# Fitting a minibinder to a STAS domain

This site on a STAS domain-containing protein from Noviherbaspirillum poses a mixed chemical problem. Nonpolar side chains on its helices and loops lie among hydroxyl groups, exposed backbone and charges of both signs. A binder, here a helical protein of 94 residues, has to accommodate both the shape and the polarity of that surface.

Target sequence: MFRPAFSLTVGNARAVLVAGLDAIARGQTDIDLSGLATVDSAAVATMVSWQRAARSAGKTLTFTGVAPNLHSLIELYGAADLLQVDAHHGHHRAELAGHPQH

Starting binder: SYFEKEIEALKKMSPEEKKNYLKLLLELAEKGEDDISEEELKEIIKKYVKEGKIPFDHFFLVRVLWAYADKKGYDPNKFVEKFKKEIFEELAKQ

In silico complex, binder last:
């Protein structure tokens, strides 16, 4: 599982981007962001690049361990839908399936 | 903290300015700092500043230039000052 560590900022975004693109190309479907202590807007840009690459290759990509700070950046950029990263889900899958449409 | 300053800066930006800054960061991340010469960086920055997509003296532009200089081993303060002056002079010739 690809799990970048320490930082994802404007200062190192290229290196992390390339590592993640390699992981996606090798068929990994998850990127674990729980190891990142320091992020800035470049982290959002990198995640967008990863999702676009996965989508272009017909692959599914899931982000896990998105800390509150990174989630705030994603929301301020309006990128939550594109990245498929929402606020922590408080509902169980079974509760959603109770609706006629789901 | 740097994070708090970034959040506050983003809250002051229009949706279009935020989109344009994200586009700039995407372009830089995809091109790579080892593959971007100072002249290539200047042309990328001029593209966004020339059309008013990102204000020339904006906090985020300085952040990008500072990170570039640090990666290349330049003096960040001197580089940012020189780079902004060159861009300003080139844009004033229009």

All structures and binding effects here are computed, not measured, and may be mistaken. Each variant is made from, and compared with, the best design so far, called the working design. Edits are always to the binder.

## Helix 2 and its neighbors

On binder helix 2, L26 rests on target A45 and S49, and A29 on target A13. True or false: the L26F/A29L variant is predicted to bind less tightly than the working design?

Prediction: False; modelled binding is roughly equal, and the edits are not kept. F26 shifts to target V48, while L29 meets target A13, L17 and A45. A backbone hydrogen bond to target R14 passes from binder E30 to L29, so gains and losses may cancel.

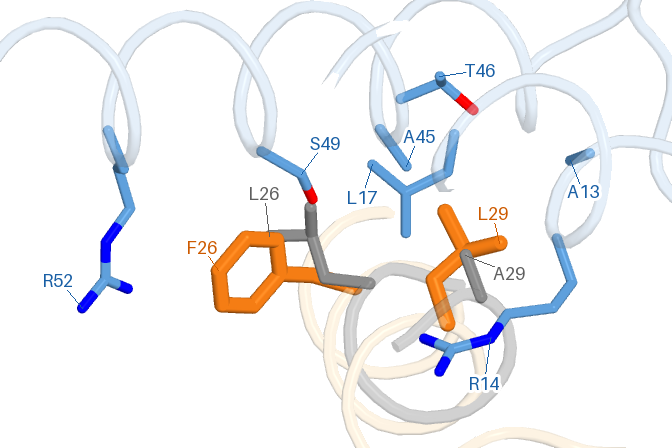
L26F/A29L near target A13, R14, L17 and A45, with old side chains gray, new ones orange and target residues blue. These views use one predicted model apiece and draw its polar contacts as dashes; the text counts only contacts that most of the models share.

Binder L25, on helix 2, covers target S41 and A42, while A67, on helix 4, touches target V10. What does L25E/A67L do to affinity?

Prediction: It lowers computed affinity sharply. Both new side chains keep the same partners. Burying a carboxylate in place of leucine may be costly, though the bulkier L67 could also contribute.

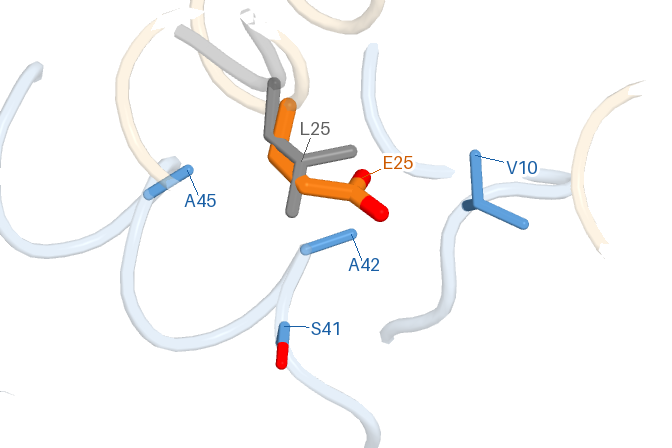
L25E beside target S41, A42 and A45.

Binder L10, on helix 1, lies against target L76 and Y77. Binder K18, on helix 2, touches that tyrosine and hydrogen-bonds to the backbone of target L76. Would one anticipate poorer binding from L10K/K18Q?

Prediction: Yes, much weaker binding is anticipated. K10 brings a charge against the same largely nonpolar pair, and Q18 loses the hydrogen bond. Either could explain the drop.

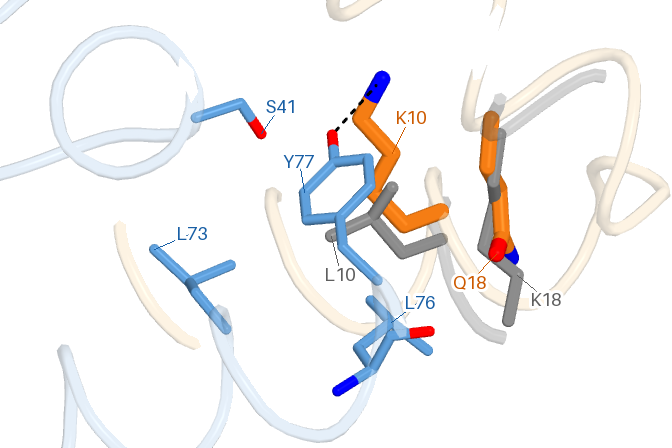
L10K/K18Q beside target L76 and Y77.

## Around target D40, S41 and A45

Binder Y21, on helix 2, touches target S41, and R63, on helix 4, forms a salt bridge with target D40. How does Y21F/R63P alter the interaction?

Prediction: It leaves the predicted strength about the same. F21 and P63 only graze the target, which suggests that the salt bridge is dispensable here.

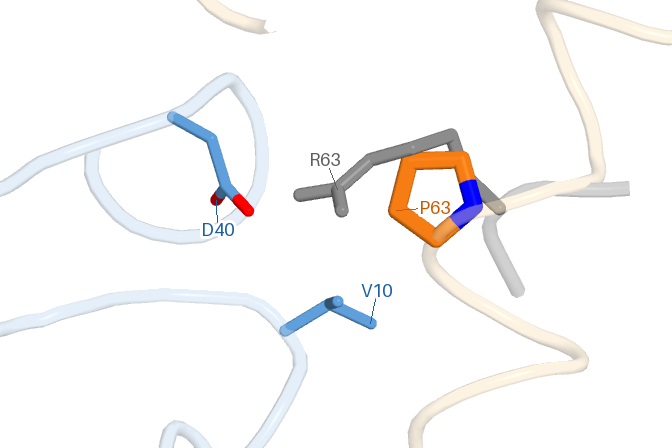
R63P near target V10 and D40.

Binder Y21 and R63 therefore remain, against target S41 and D40. What would you expect from Y21I/R63K?

Prediction: Expect roughly unchanged binding. I21 meets target Y77, and K63, still positive, preserves the salt bridge. Both positions seem tolerant, and the working design stays as it is.

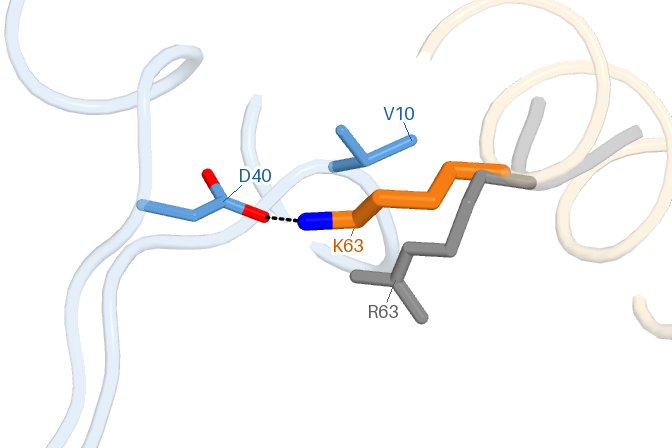
R63K near target V10 and D40.

On binder helix 2, L22 nestles among target V44, A45 and Y77, and L26 meets target A45 and S49. True or false: L22N/L26W is expected to loosen binding?

Prediction: True, and by a large predicted margin. No reliable bound arrangement emerges, so contacts cannot explain it. Polar asparagine may suit the nonpolar patch poorly, or tryptophan may be too large.

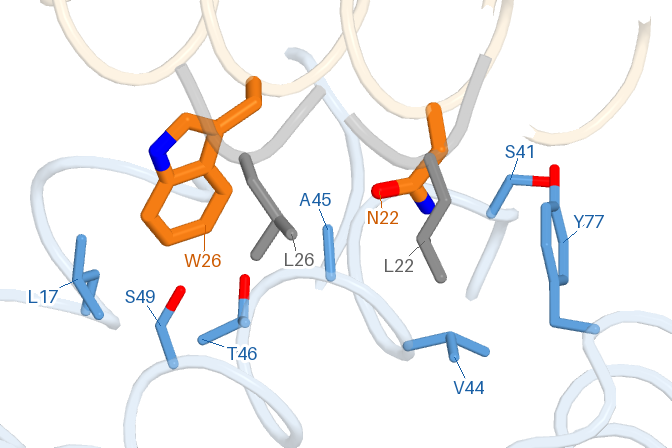
L22N/L26W with target V44, A45, S49 and Y77.

## Helices 1 and 2 along target N69 to Y77

Binder F3, on helix 1, contacts target N69 and L73, while L26 still sits on target A45 and S49. What does F3V/L26I do to affinity?

Prediction: It raises predicted affinity, and this variant becomes the working design. V3 keeps the old partners and adds target V39, while I26 meets target A45 and V48. Binder I7 gains target N69 and S72, and binder Y21 moves from target S41 to Y77. The smaller valine may let helix 1 settle closer, but neither edit is tested alone.

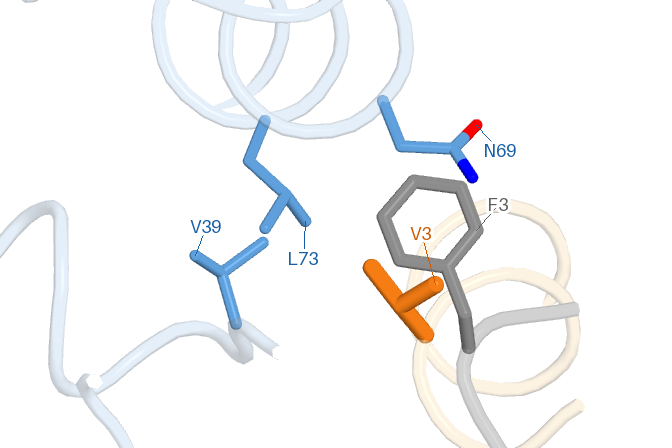
F3V among target V39, N69 and L73.

On binder helix 1, Y2 and E6 both touch target D40. Despite that nearby like charge, E6 hydrogen-bonds to the side chain and backbone of target S41. Would one anticipate poorer binding from Y2I/E6V?

Prediction: Yes, far weaker binding is expected. I2 has no lasting contact, and valine cannot make the hydrogen bonds. These losses probably outweigh any relief from charge repulsion.

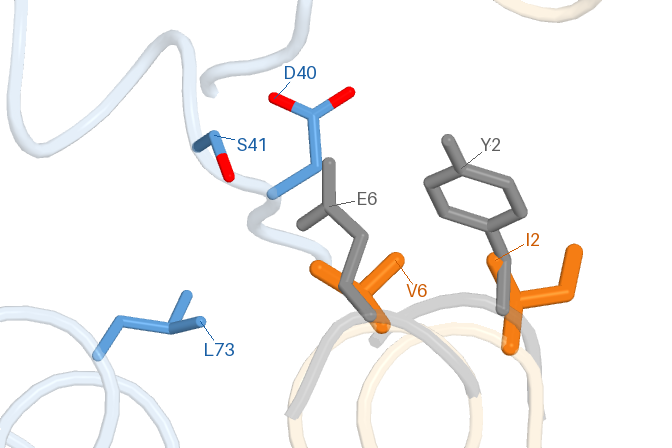
Y2I/E6V near target D40, S41 and L73.

Binder Y2 leans on target D40, while K18 lies along target L76 and Y77 and bonds to the L76 backbone. How does Y2L/K18E alter the interaction?

Prediction: The modelled interaction is greatly diminished. L2 loses steady contact, and E18 only brushes the target. Glutamate cannot replace lysine as a hydrogen-bond donor, which is a likely part of the cost.

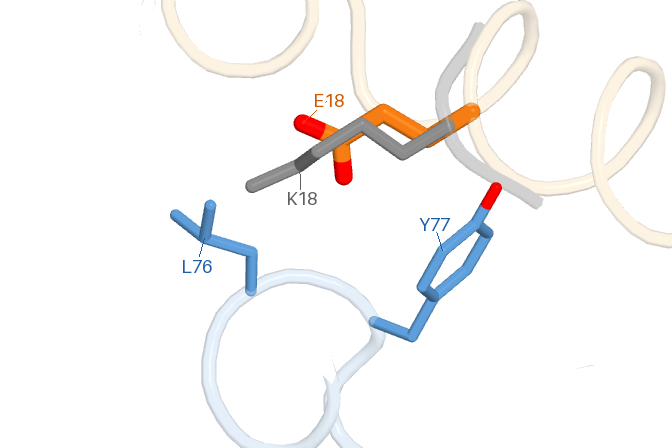
K18E beside target L76 and Y77.

With binder Y2 still on target D40, and K18 on target L76 and Y77, what would you expect from Y2A/K18M?

Prediction: Expect weaker binding. M18 retains the packing without the hydrogen bond, hinting that lysine's charged tip matters. However, A2 also loses its contact, and binder V3 and I7 shed some of theirs.

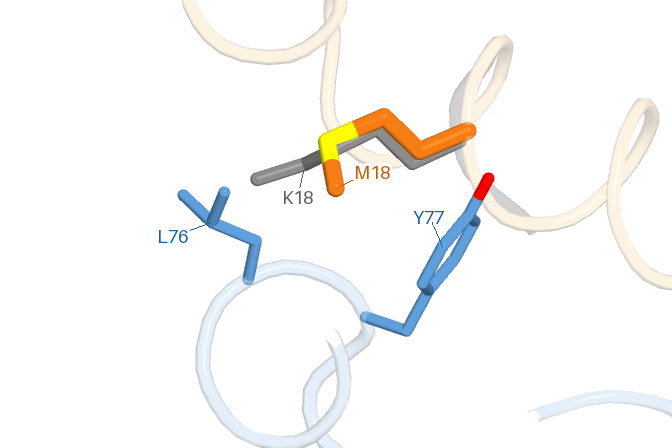
K18M beside target L76 and Y77.

Binder E6 bonds to target S41, and its neighbor I7 spans target N69, S72, L73 and L76. True or false: E6Y/I7L is predicted to bind less tightly than the working design?

Prediction: True, computed binding is weaker. Y6 keeps the hydrogen bonds, but binder V3 and L7 leave their partners for target L96. Preserving those bonds apparently does not make up for the altered packing of helix 1.

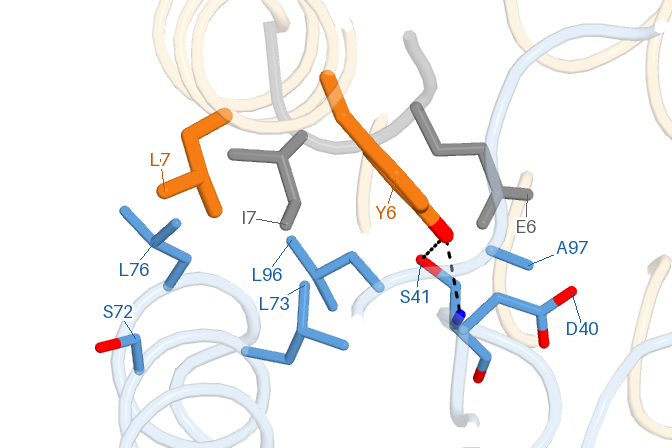
E6Y/I7L with target S41, L73, L76 and L96.

Binder E6 and K18 hydrogen-bond to target S41 and L76, respectively. What does E6A/K18E do to affinity?

Prediction: It lowers expected affinity greatly, and the binder cannot be placed with confidence. Removing both polar anchors is a plausible cause, though there are no contacts to confirm it.

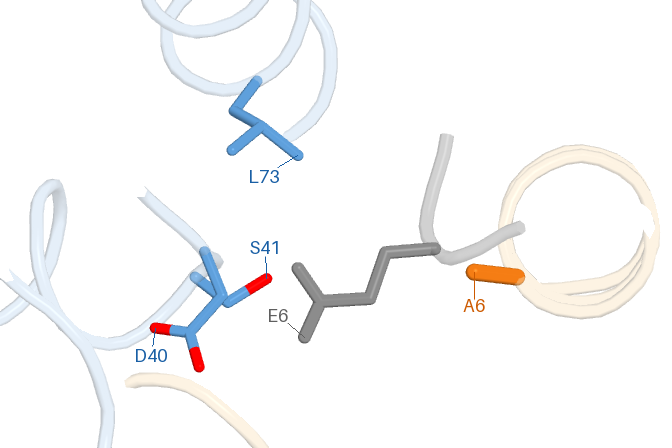
E6A near target D40, S41 and L73, with the variant laid onto the earlier design's pose.

## Polar contacts at target S49, S41 and D40

Binder E30, on helix 2, hydrogen-bonds to target S49 and makes a backbone bond to target R14. Binder R63 touches target V10 and pairs with target D40. Would one anticipate poorer binding from E30D/R63K?

Prediction: Yes, weaker binding is anticipated. K63 keeps its contacts and D30 keeps the backbone bond, but the bond to target S49 disappears. Since R63K is tolerated in an earlier pairing, aspartate's shorter reach is the likelier cause.

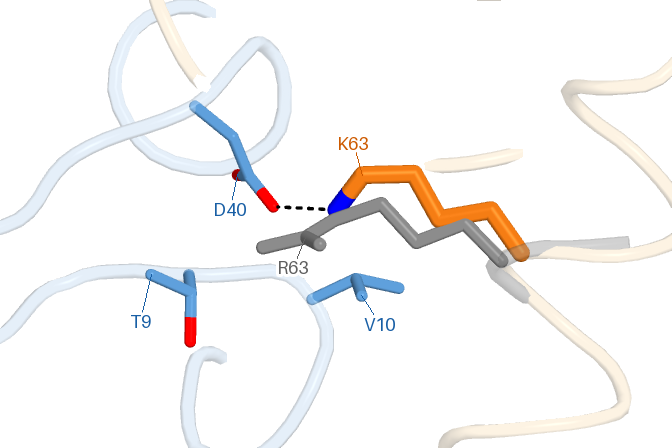
R63K near target T9, V10 and D40.

On binder helix 1, E4 skims target N69, and L10 rests on target L76 and Y77. How does E4D/L10Y alter the interaction?

Prediction: The computed interaction is much diminished. D4 makes no steady contact. Y10 adds target L73 and a hydrogen bond to target S41, yet binder V3 and I7 lose packing. The large ring may displace the helix.

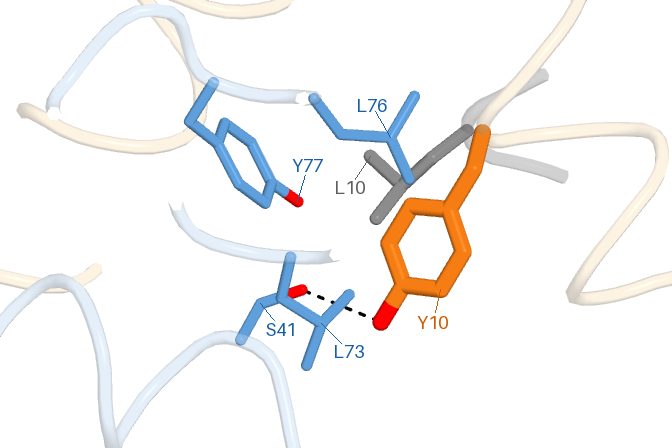
L10Y among target S41, L73, L76 and Y77.

Binder E6 bonds to the side chain and backbone of target S41, and R63 pairs with target D40. What would you expect from E6H/R63Y?

Prediction: Expect much weaker binding. H6 loses the backbone bond, Y63 trades the salt bridge for a hydrogen bond, and binder V3 and I7 lose packing. Earlier tolerance at position 63 points tentatively to E6H.

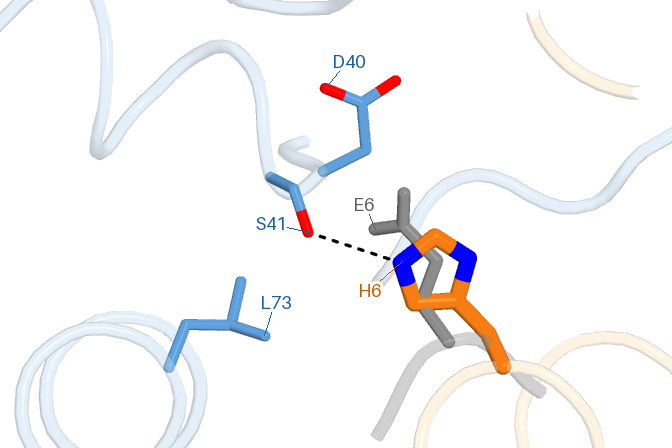
E6H beside target D40, S41 and L73.

## The edge at target V10 and R14

Binder Y21 lies on target Y77, while A67 lightly touches target V10 and G11. True or false: Y21F/A67K is expected to bind less tightly than the working design?

Prediction: True, modelled binding is weaker. F21 keeps its partner, and K67 settles on target V10. The contacts offer no clear explanation, though a charge beside valine may be unfavorable.

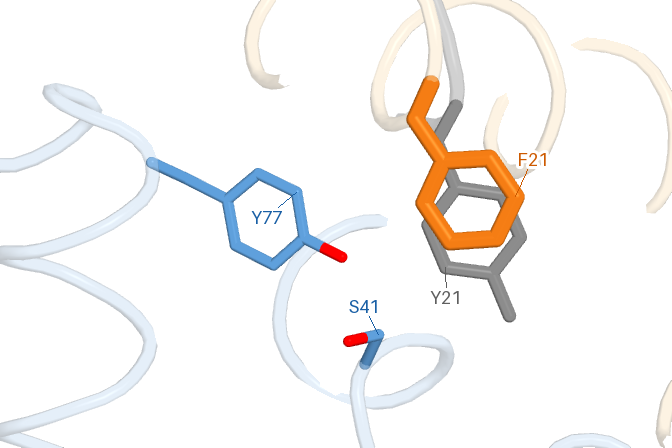
Y21F near target S41 and Y77.

In the binder loop after helix 2, E33 grazes target V10, and D35 has no stable partner. What does E33L/D35N do to affinity?

Prediction: It raises predicted affinity, and both edits are kept. L33 packs against target V10, while N35 just reaches target R14. The nonpolar match is a likely reason, but it cannot be separated from the removal of negative charge.

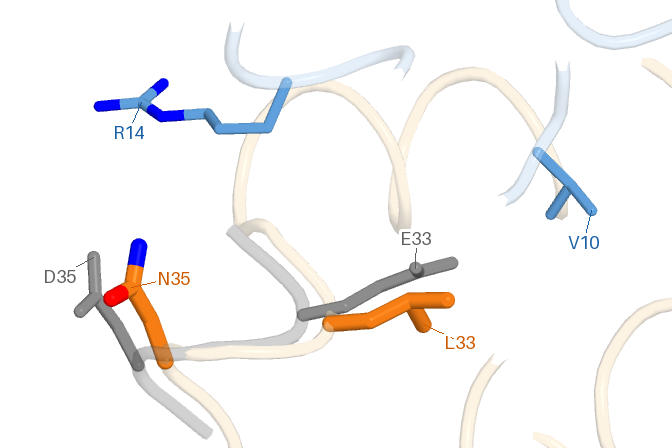
E33L/D35N beside target V10 and R14.

## The whole interface

The best design carries F3V/L26I/E33L/D35N and is predicted to bind far better than the start, with a confidently modelled interface.

Final binder: SYVEKEIEALKKMSPEEKKNYLKLLIELAEKGLDNISEEELKEIIKKYVKEGKIPFDHFFLVRVLWAYADKKGYDPNKFVEKFKKEIFEELAKQ

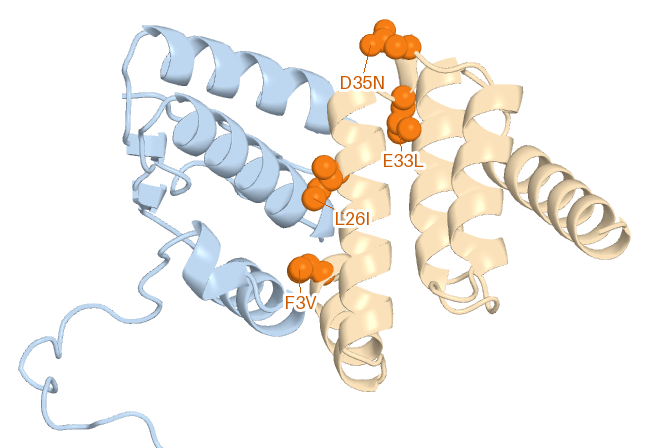
The final complex, with the target pale blue, the binder pale orange and the F3V/L26I/E33L/D35N side chains as orange spheres.

Because the edits come in pairs, preferences at single positions remain inferences. The predictions favor a binder face built mainly of aliphatic side chains. V3, I7 and L10 follow the target helix from N69 to Y77; L22, L25 and I26 cover target S41 to V48; and L33 meets target V10, with a neutral N35 nearby in the binder loop.

Around that face, they favor polar groups with enough reach to hydrogen-bond: binder E6 to target S41, K18 to the target L76 backbone, and E30 to target S49. Binder Y2 seems worth keeping against target D40, while positions 21 and 63 appear more forgiving.

They disfavor charged or polar replacements for binder L10, L22 and L25, and larger residues at 67 appear only in variants predicted to bind worse. It also seems best to avoid any edit that gains a local contact while loosening the packing of helix 1.